# Mutating a nanobody against a YbjN domain-containing protein

The target was a bacterial YbjN domain-containing protein: MSELFSNSDVAVLERRITEWLFAMKDRNEAIAAVDKDQENHQRWYVRLRGEEKEFTTVWLTLGQRTLRYETYVMPAPEENAEALYEHVLRRNESLVGAHFSIGVEDAIFLRGELPLRLVDEPELDRVVGTLYATVERVFPAIIRIGFASKFAD

The starting nanobody, numbered sequentially along its chain, was: EVQLLESGGGEVQPGGSLRLSCAASGFLFYLYIQSWYRQAPGKQREWVSTITRRGETKYAESVKGRFTISRDNAKNTLYLQMSSLRAEDTAVYYCATSDTPEVIRSESLYPYWGQGTLVTVKP

This is the structural model for those sequences.
């Protein structure tokens, strides 16, 4: 079970995460924007442009034990659900710090979390990059499985 | 590139109706939720309505029962049917696209916006 941070430690980390994410945007051309949630100061949105999936938003949510990160990959499949679920389950075996899952509206998400003591700038860069790269690598295959009739020639 | 182009705005009498359209291009429209926002002169932009990929709809209380959001995934088009229009509905109406399956009203979840279409309801 991860360590519980005090409110003051969380506040310090929140400011550092904010600074690190904006710095990441300045050096990464794939990042179109970094936004902080207007009502929840412990939530950020990193908006990335992709070649295979036109845009991807990575959500980061700072709690008192973990930093959660997640991205929406695709809607619930319209067809071939068994093959699609098998594909992403097998992909989970090769992922470190992230996993595909079924979320709201039976949509496919890629999610993970870090204990707060492990959150630093290199690790933040790594988790955003992992989610982005994984979506870019996997999305072309799974969208064509789950929405095959939209790609039939 | 991602584009959202609104149309259908204009002048209307109180109690009248208008249908707004938002033509989308440059992305897989059916993957994303779509929303309408509006901004009256001198006011902050406010959420009006959202439609999910599966067609679930949500409305701001001020428009519920008068406005109907819909989408046509084959035509990559979002619609807002407005009826029983009132002077307070006068605003520039924007369509917006979000990369999230959840109906969330925060503007910060909408990376792409149209340029807007003006709706004027005569006093």
């Amino acid at each position: 079970m991860s360590e519980l941070f005090s409110n003051s430690d969380v506040a310090v980390l929140e400011r550092r995460i904010t600074e690190w994410l904006f710095a990441m945007k300045d050096r990464n051309e794939a990042i179109a924007a970094v936004d902080k949630d207007q009502e929840n100061h412990q939530r950020w949105y990193v908006r990335l442009r992709g070649e295979e999936k036109e845009f991807t938003t990575v959500w980061l949510t700072l709690g008192q034990r973990t930093l959660r990160y997640e991205t929406y990959v695709m809607p619930a499949p319209e067809e071939n659900a068994e093959a699609l679920y098998e594909h992403v389950l097998r992909r989970n075996e090769s992922l470190v710090g992230a996993h595909f899952s079924i979320g709201v509206e039976d949509a496919i998400f890629l999610r993970g979390e870090l204990p707060l003591r492990l959150v630093d700038e290199p690790e933040l860069d790594r988790v955003v990059g992992t989610l982005y790269a994984t979506v870019e690598r996997v999305f072309p295959a799974i969208i064509r499985i789950g929405f095959a009739s939209k790609f039939a020639d | 590139e991602v584009q959202l182009l609104e149309s259908g705005g204009g002048e209307v009498q109180p109690g009248g109706s208008l249908r707004l359209s938002c033509a989308a291009s440059g992305f897989l429209f059916y993957l994303y939720i779509q929303s309408w926002y509006r901004q009256a002169p001198g006011k902050q932009r406010e959420w009006v309505s959202t439609i999910t990929r599966r067609g679930e709809t949500k409305y701001a209380e001020s428009v519920k029962g008068r406005f109907t959001i819909s989408r046509d995934n084959a035509k990559n088009t979002l619609y807002l049917q407005m009826s029983s229009l009132r002077a307070e509905d006068t605003a520039v109406y924007y369509c917006a696209t979000s990369d999230t399956p959840e109906v969330i009203r925060s503007e910060s979840l909408y990376p792409y916006w149209g340029q807007g279409t003006l709706v004027t309801v005569k006093p």

All structures and binding outcomes here were predicted by computation, and none was measured.

## Step 1: P101->A

Mutating P101 in the binder's CDR3 to alanine left predicted affinity about the same. The proline had rested against target Y72, V104 and F109, which the smaller alanine only grazed. Binder E102 gained a contact with target W59, while binder D99 lost its salt bridge to target K53. Either the proline's packing contributed little or the changes offset each other. The starting design remained the current lead.

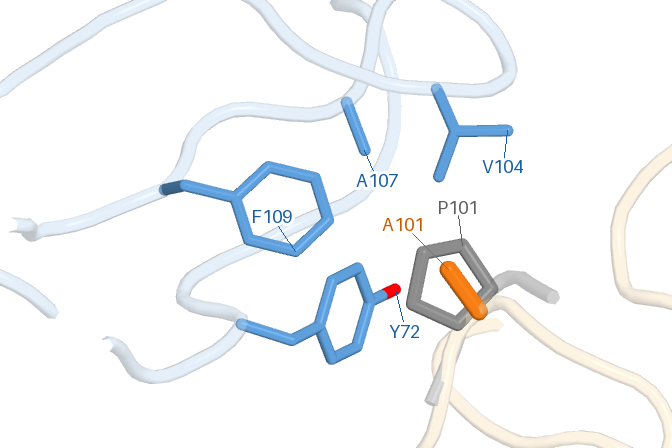
P101->A, with the old side chain in gray, the new one in orange, and target Y72, V104, A107 and F109 in blue. Here and below, any dashes link polar atoms that lie close in one sampled model; the description keeps to bonds found in a majority of the models.

## Step 2: L31->V

With L31->V in CDR1, the nanobody was predicted to bind better. Valine kept the backbone hydrogen bond to target Y72 and the packing against P75 and F139, but lay against Y72 in place of I143. New hydrogen bonds joined binder Y32 to target E54 and binder T52 to target E105, although binder D99 lost its salt bridge and binder P101 its packing against Y72.

The shorter, branched side chain may have let the neighboring loops settle more favorably while still covering a hydrophobic patch. This variant became the current lead.

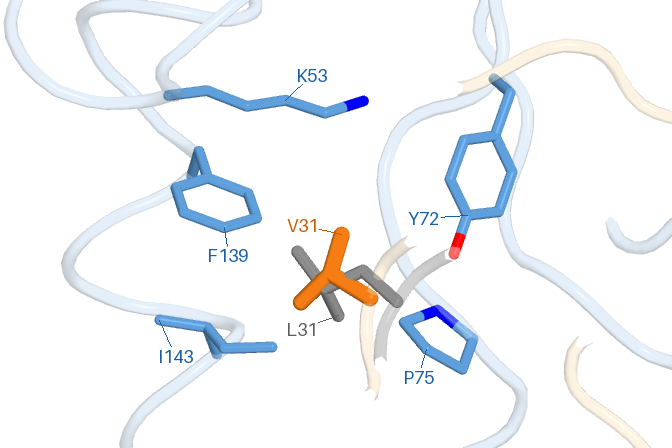
L31->V, shown with target K53, Y72, P75, F139 and I143.

## Step 3: D99->I

The CDR3 mutation D99->I scored far below the current lead. The aspartate had sat against target F55, T56, T57 and Y72, making hydrogen bonds to both the backbone and the side chain of T57. Isoleucine's hydrocarbon side chain cannot make such bonds. That was a plausible cause, but the model could not place this variant reliably, so its contacts could not be compared. The mutation was dropped.

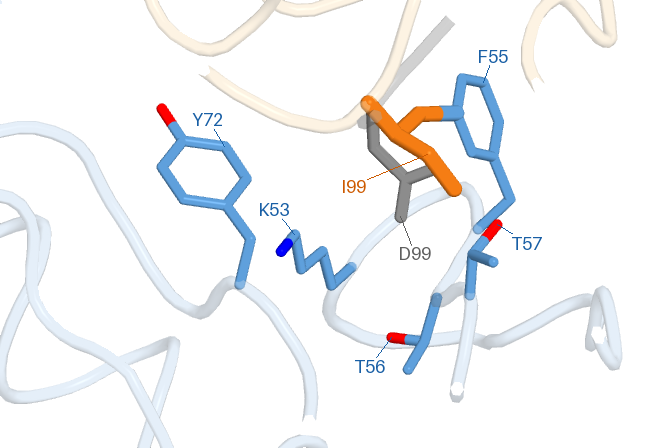
D99->I, shown with target K53, F55, T56, T57 and Y72.

## Step 4: D99->Y

Predicted affinity decreased sharply with D99->Y. Here too, no dependable arrangement of the complex emerged. Tyrosine can form hydrogen bonds, but its hydroxyl sits at the far end of a bulky ring, probably poorly placed to replace the short aspartate beside target T57. The current lead kept D99.

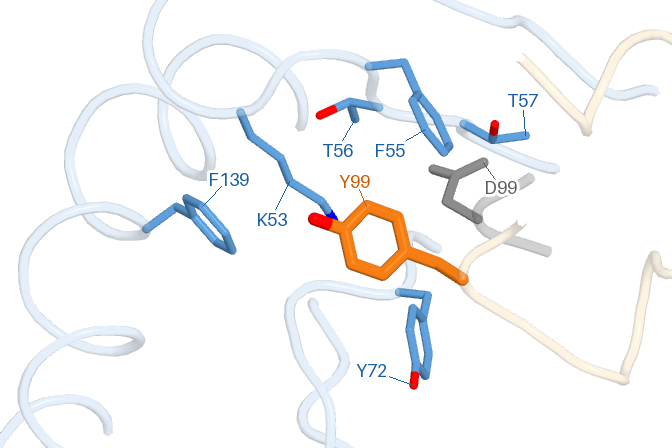
D99->Y, with target K53, F55, T56, T57, Y72 and F139 drawn.

## Step 5: D99->L

The D99->L variant was far less likely to bind, by the model. Leucine only brushed target F55, T57 and Y72, the hydrogen bonds to T57 disappeared, and the nanobody shifted on the target. Binder F27 and Y32 lost interactions with target E54, and binder L28 left target F139. Binder R105 found a salt bridge to target E39, but binder E102 ended up near the similarly charged target E70.

Leucine resembles aspartate in shape, which suggested that this site needed the polar group as well as a suitable outline. The current lead was unchanged.

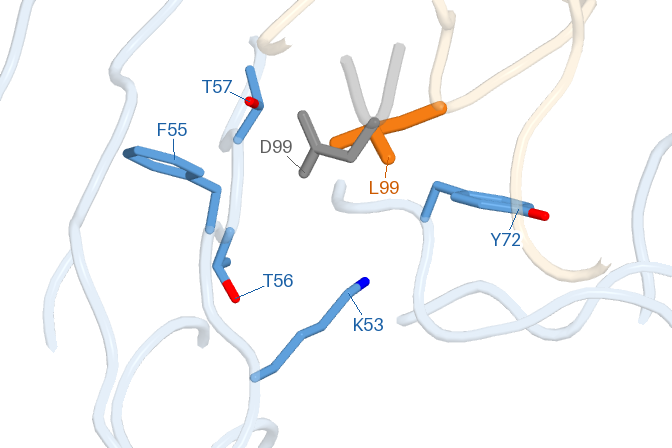
D99->L beside target K53, F55, T56, T57 and Y72.

## Step 6: E56->Y

In CDR2, E56->Y scored about level with the current lead. The glutamate had been close to target E105, a potentially repulsive pairing. Tyrosine removed the charge but made only glancing contact with E105. The repulsion may have been mild, as it often is where water screens the charges. The mutation was not carried forward.

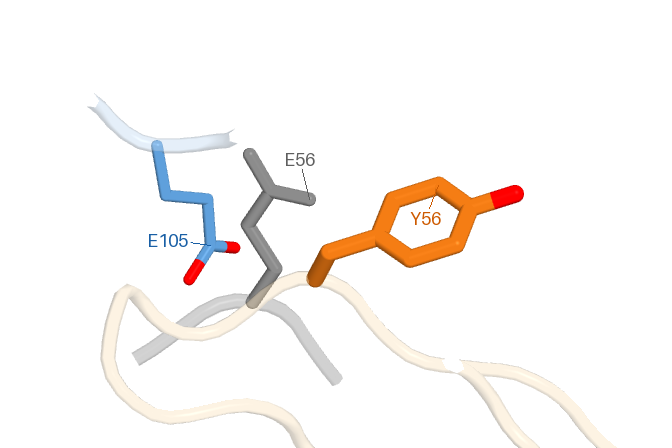
E56->Y, shown with target E105.

## Step 7: Y30->V

The CDR1 mutation Y30->V gave a design predicted to bind worse. Tyrosine had stretched across target I143, F147 and K150, whereas valine reached only F147. A broad ring can cover both hydrophobic side chains and the hydrocarbon stem of a lysine, and valine was probably too small to do so. The current lead retained Y30.

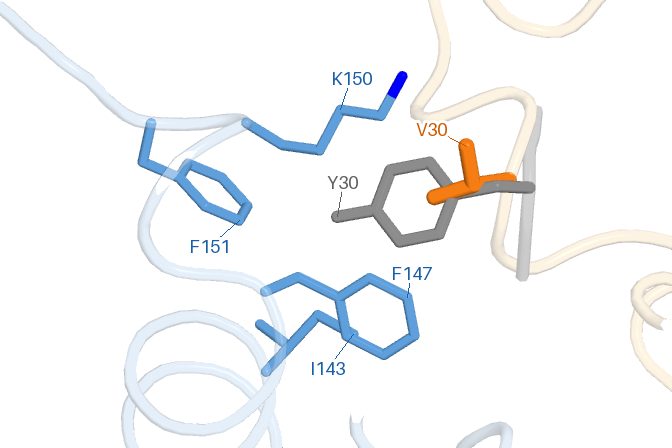
Y30->V beside target I143, F147, K150 and F151.

## Step 8: S106->Q

Predicted affinity increased greatly with S106->Q in CDR3. Serine had made no consistent contact with the target. Glutamine formed hydrogen bonds to the backbone of target K36 and Q38 and rested against D37 and Q38. Elsewhere, binder L109 gained a contact with target D35, and binder Y32 lost its contact with target K53.

The likely explanation was reach: glutamine carries an amide, which can both donate and accept hydrogen bonds, far enough to meet a backbone beyond serine's range. This design, containing V31 and Q106, became the current lead.

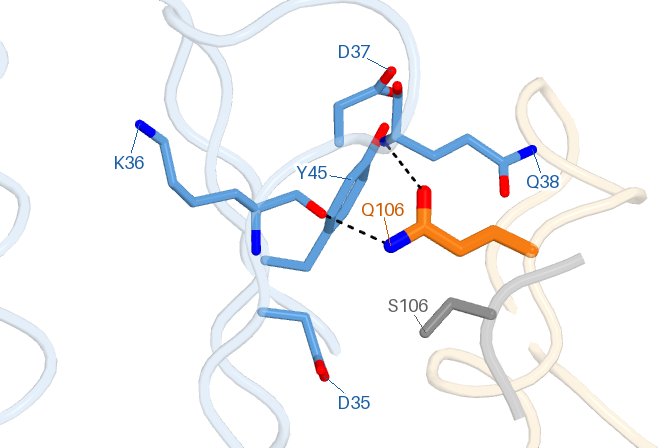
S106->Q, with target D35, K36, D37, Q38 and Y45 drawn.

## Step 9: P111->N

The CDR3 variant P111->N was neither superior nor inferior by the score. Proline had touched target R47 and F55, and asparagine kept only F55. Among other rearrangements, binder Y32 gained a hydrogen bond to the backbone of target F55, while binder R53 lost its bond to target Y72. Gains and losses appeared to balance, and P111 stayed in the current lead.

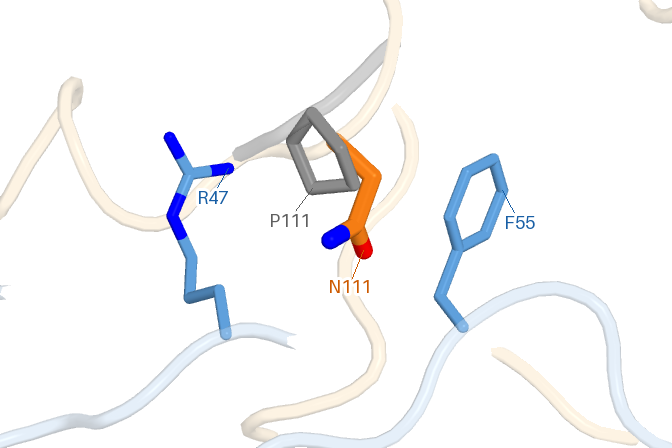
P111->N beside target R47 and F55.

## Step 10: Y30->N

With Y30->N, the design scored far below the current lead. Asparagine kept the contact with target K150 but gave up F147. Its CDR1 neighbors were affected too: L28 lost its backbone hydrogen bond to target E54 and its packing against target F139, and Y32 no longer lay against E54.

Valine had preserved the F147 contact and cost less. Together, these results suggested that position 30 needed a large nonpolar surface, perhaps also to hold the surrounding loop in place. The mutation was discarded.

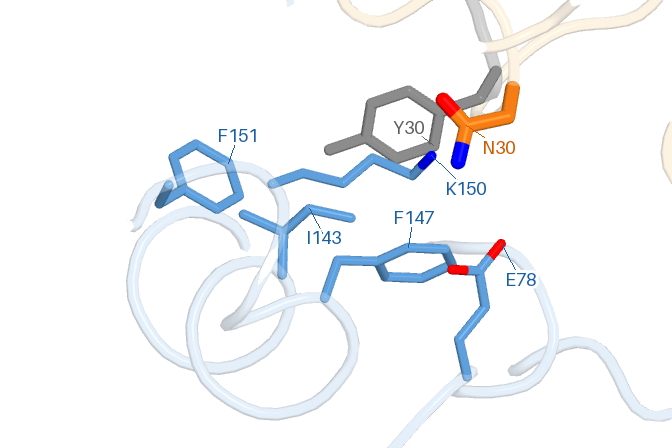
Y30->N, shown with target E78, I143, F147, K150 and F151.

## Step 11: R53->F

The CDR2 mutation R53->F made the nanobody more likely to bind, by the model. Arginine had lain against target Y72 and P75 and formed a hydrogen bond to Y72. Phenylalanine gave up that bond, kept the packing and extended it to target A107. Binder V31 also regained contact with target F139, and binder R54 made a backbone hydrogen bond to target E105.

A patch built from tyrosine, proline and alanine plausibly suited a neutral ring better than a flexible, charged chain. F53 joined V31 and Q106 in the current lead.

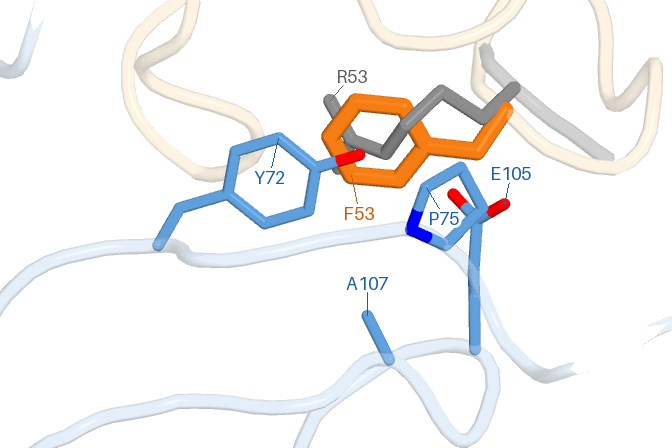
R53->F beside target Y72, P75, E105 and A107.

## Step 12: D99->Y

On the lead carrying V31, F53 and Q106, D99->Y was far inferior by the score. This time the complex could be modelled: tyrosine sat against target F55 and T57 but lacked aspartate's hydrogen bonds to T57. Further along CDR3, T100 lost contact with target T57, and P101 and E102 both left target V104.

As with the earlier substitutions, the result was consistent with D99 anchoring the loop through short-range polar interactions that packing could not replace. Aspartate was retained.

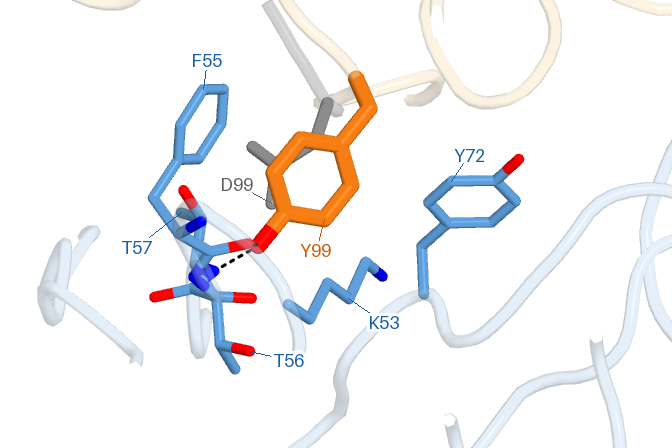
D99->Y, shown with target K53, F55, T56, T57 and Y72.

## Step 13: F53->H

The F53->H variant was predicted to bind about as well as the current lead. Histidine still met target Y72 and P75 but not A107. Binder R54 lost its backbone hydrogen bond to target E105, while binder P101 gained contact with Y72.

Neither the A107 contact nor that hydrogen bond therefore seemed essential. What phenylalanine and histidine shared, a flat ring against Y72 and P75, may have mattered more. F53 was kept.

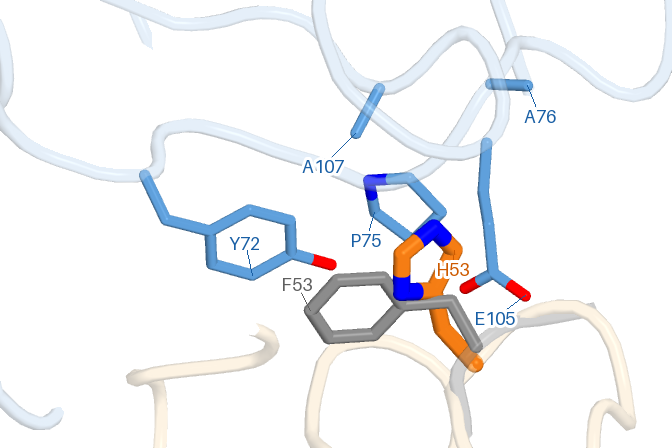
F53->H, with target Y72, P75, A76, E105 and A107 drawn.

## Step 14: F27->L

Predicted affinity was essentially unchanged by F27->L in CDR1. Both side chains rested against target E54, suggesting that this contact did not require an aromatic ring. The current lead kept F27.

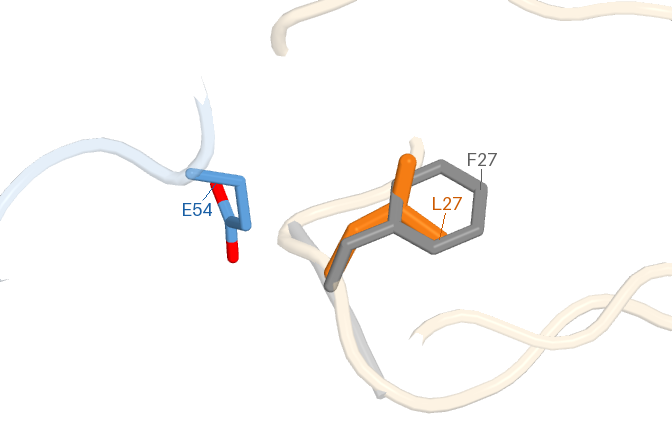
F27->L beside target E54.

## Step 15: S108->G

The CDR3 mutation S108->G scored on a par with the current lead. Serine's hydrogen bond to target R47 came from its backbone, so glycine could make it too. The serine side chain apparently added little, and the mutation was not adopted.

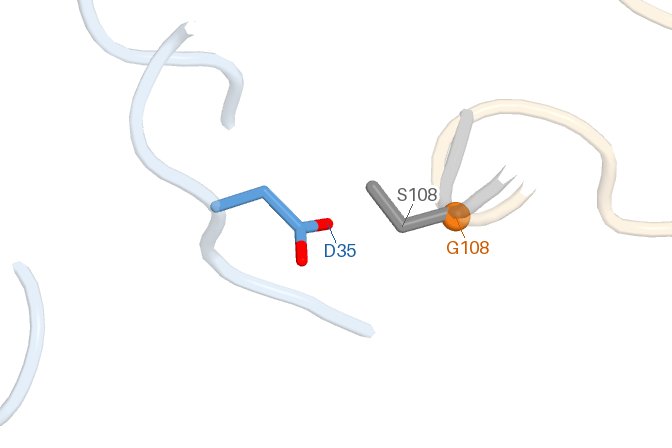
S108->G, shown with target D35.

## The design with L31->V, R53->F and S106->Q

The best design overall carried L31->V, R53->F and S106->Q. It was predicted to bind far better than the starting nanobody, and its interface was modelled with confidence.

Its sequence was: EVQLLESGGGEVQPGGSLRLSCAASGFLFYVYIQSWYRQAPGKQREWVSTITFRGETKYAESVKGRFTISRDNAKNTLYLQMSSLRAEDTAVYYCATSDTPEVIRQESLYPYWGQGTLVTVKP

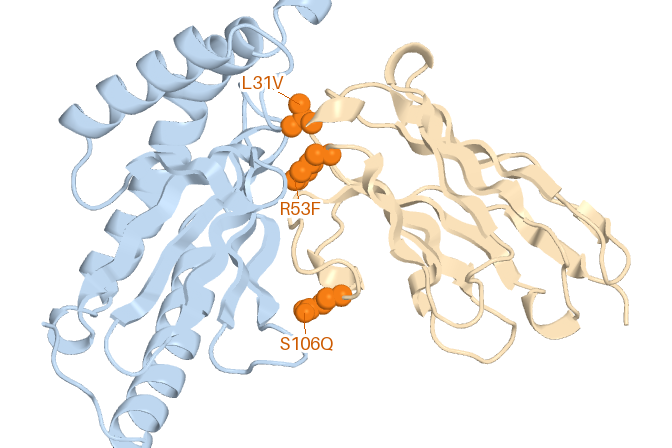
The whole final complex, with the target in pale blue, the binder in pale orange, and the side chains changed by L31->V, R53->F and S106->Q as orange spheres.

## What the predictions favored

In CDR3, the predictions favored polar side chains that met the target's backbone. Aspartate at 99 bonded to target T57, and glutamine at 106 reached target K36 and Q38, giving the largest predicted gain.

In CDR1 and CDR2, they favored well-sized packing groups: a large aromatic at 30 against target I143, F147 and K150, a compact valine at 31 against target P75 and F139, and a ring at 53, either phenylalanine or histidine, against target Y72 and P75.

The changes to avoid, by the model, were hydrophobic or bulky replacements for binder D99 and small replacements for binder Y30, especially a polar one. Binder positions 27, 56, 101, 108 and 111 each tolerated the one substitution tried, without predicted benefit.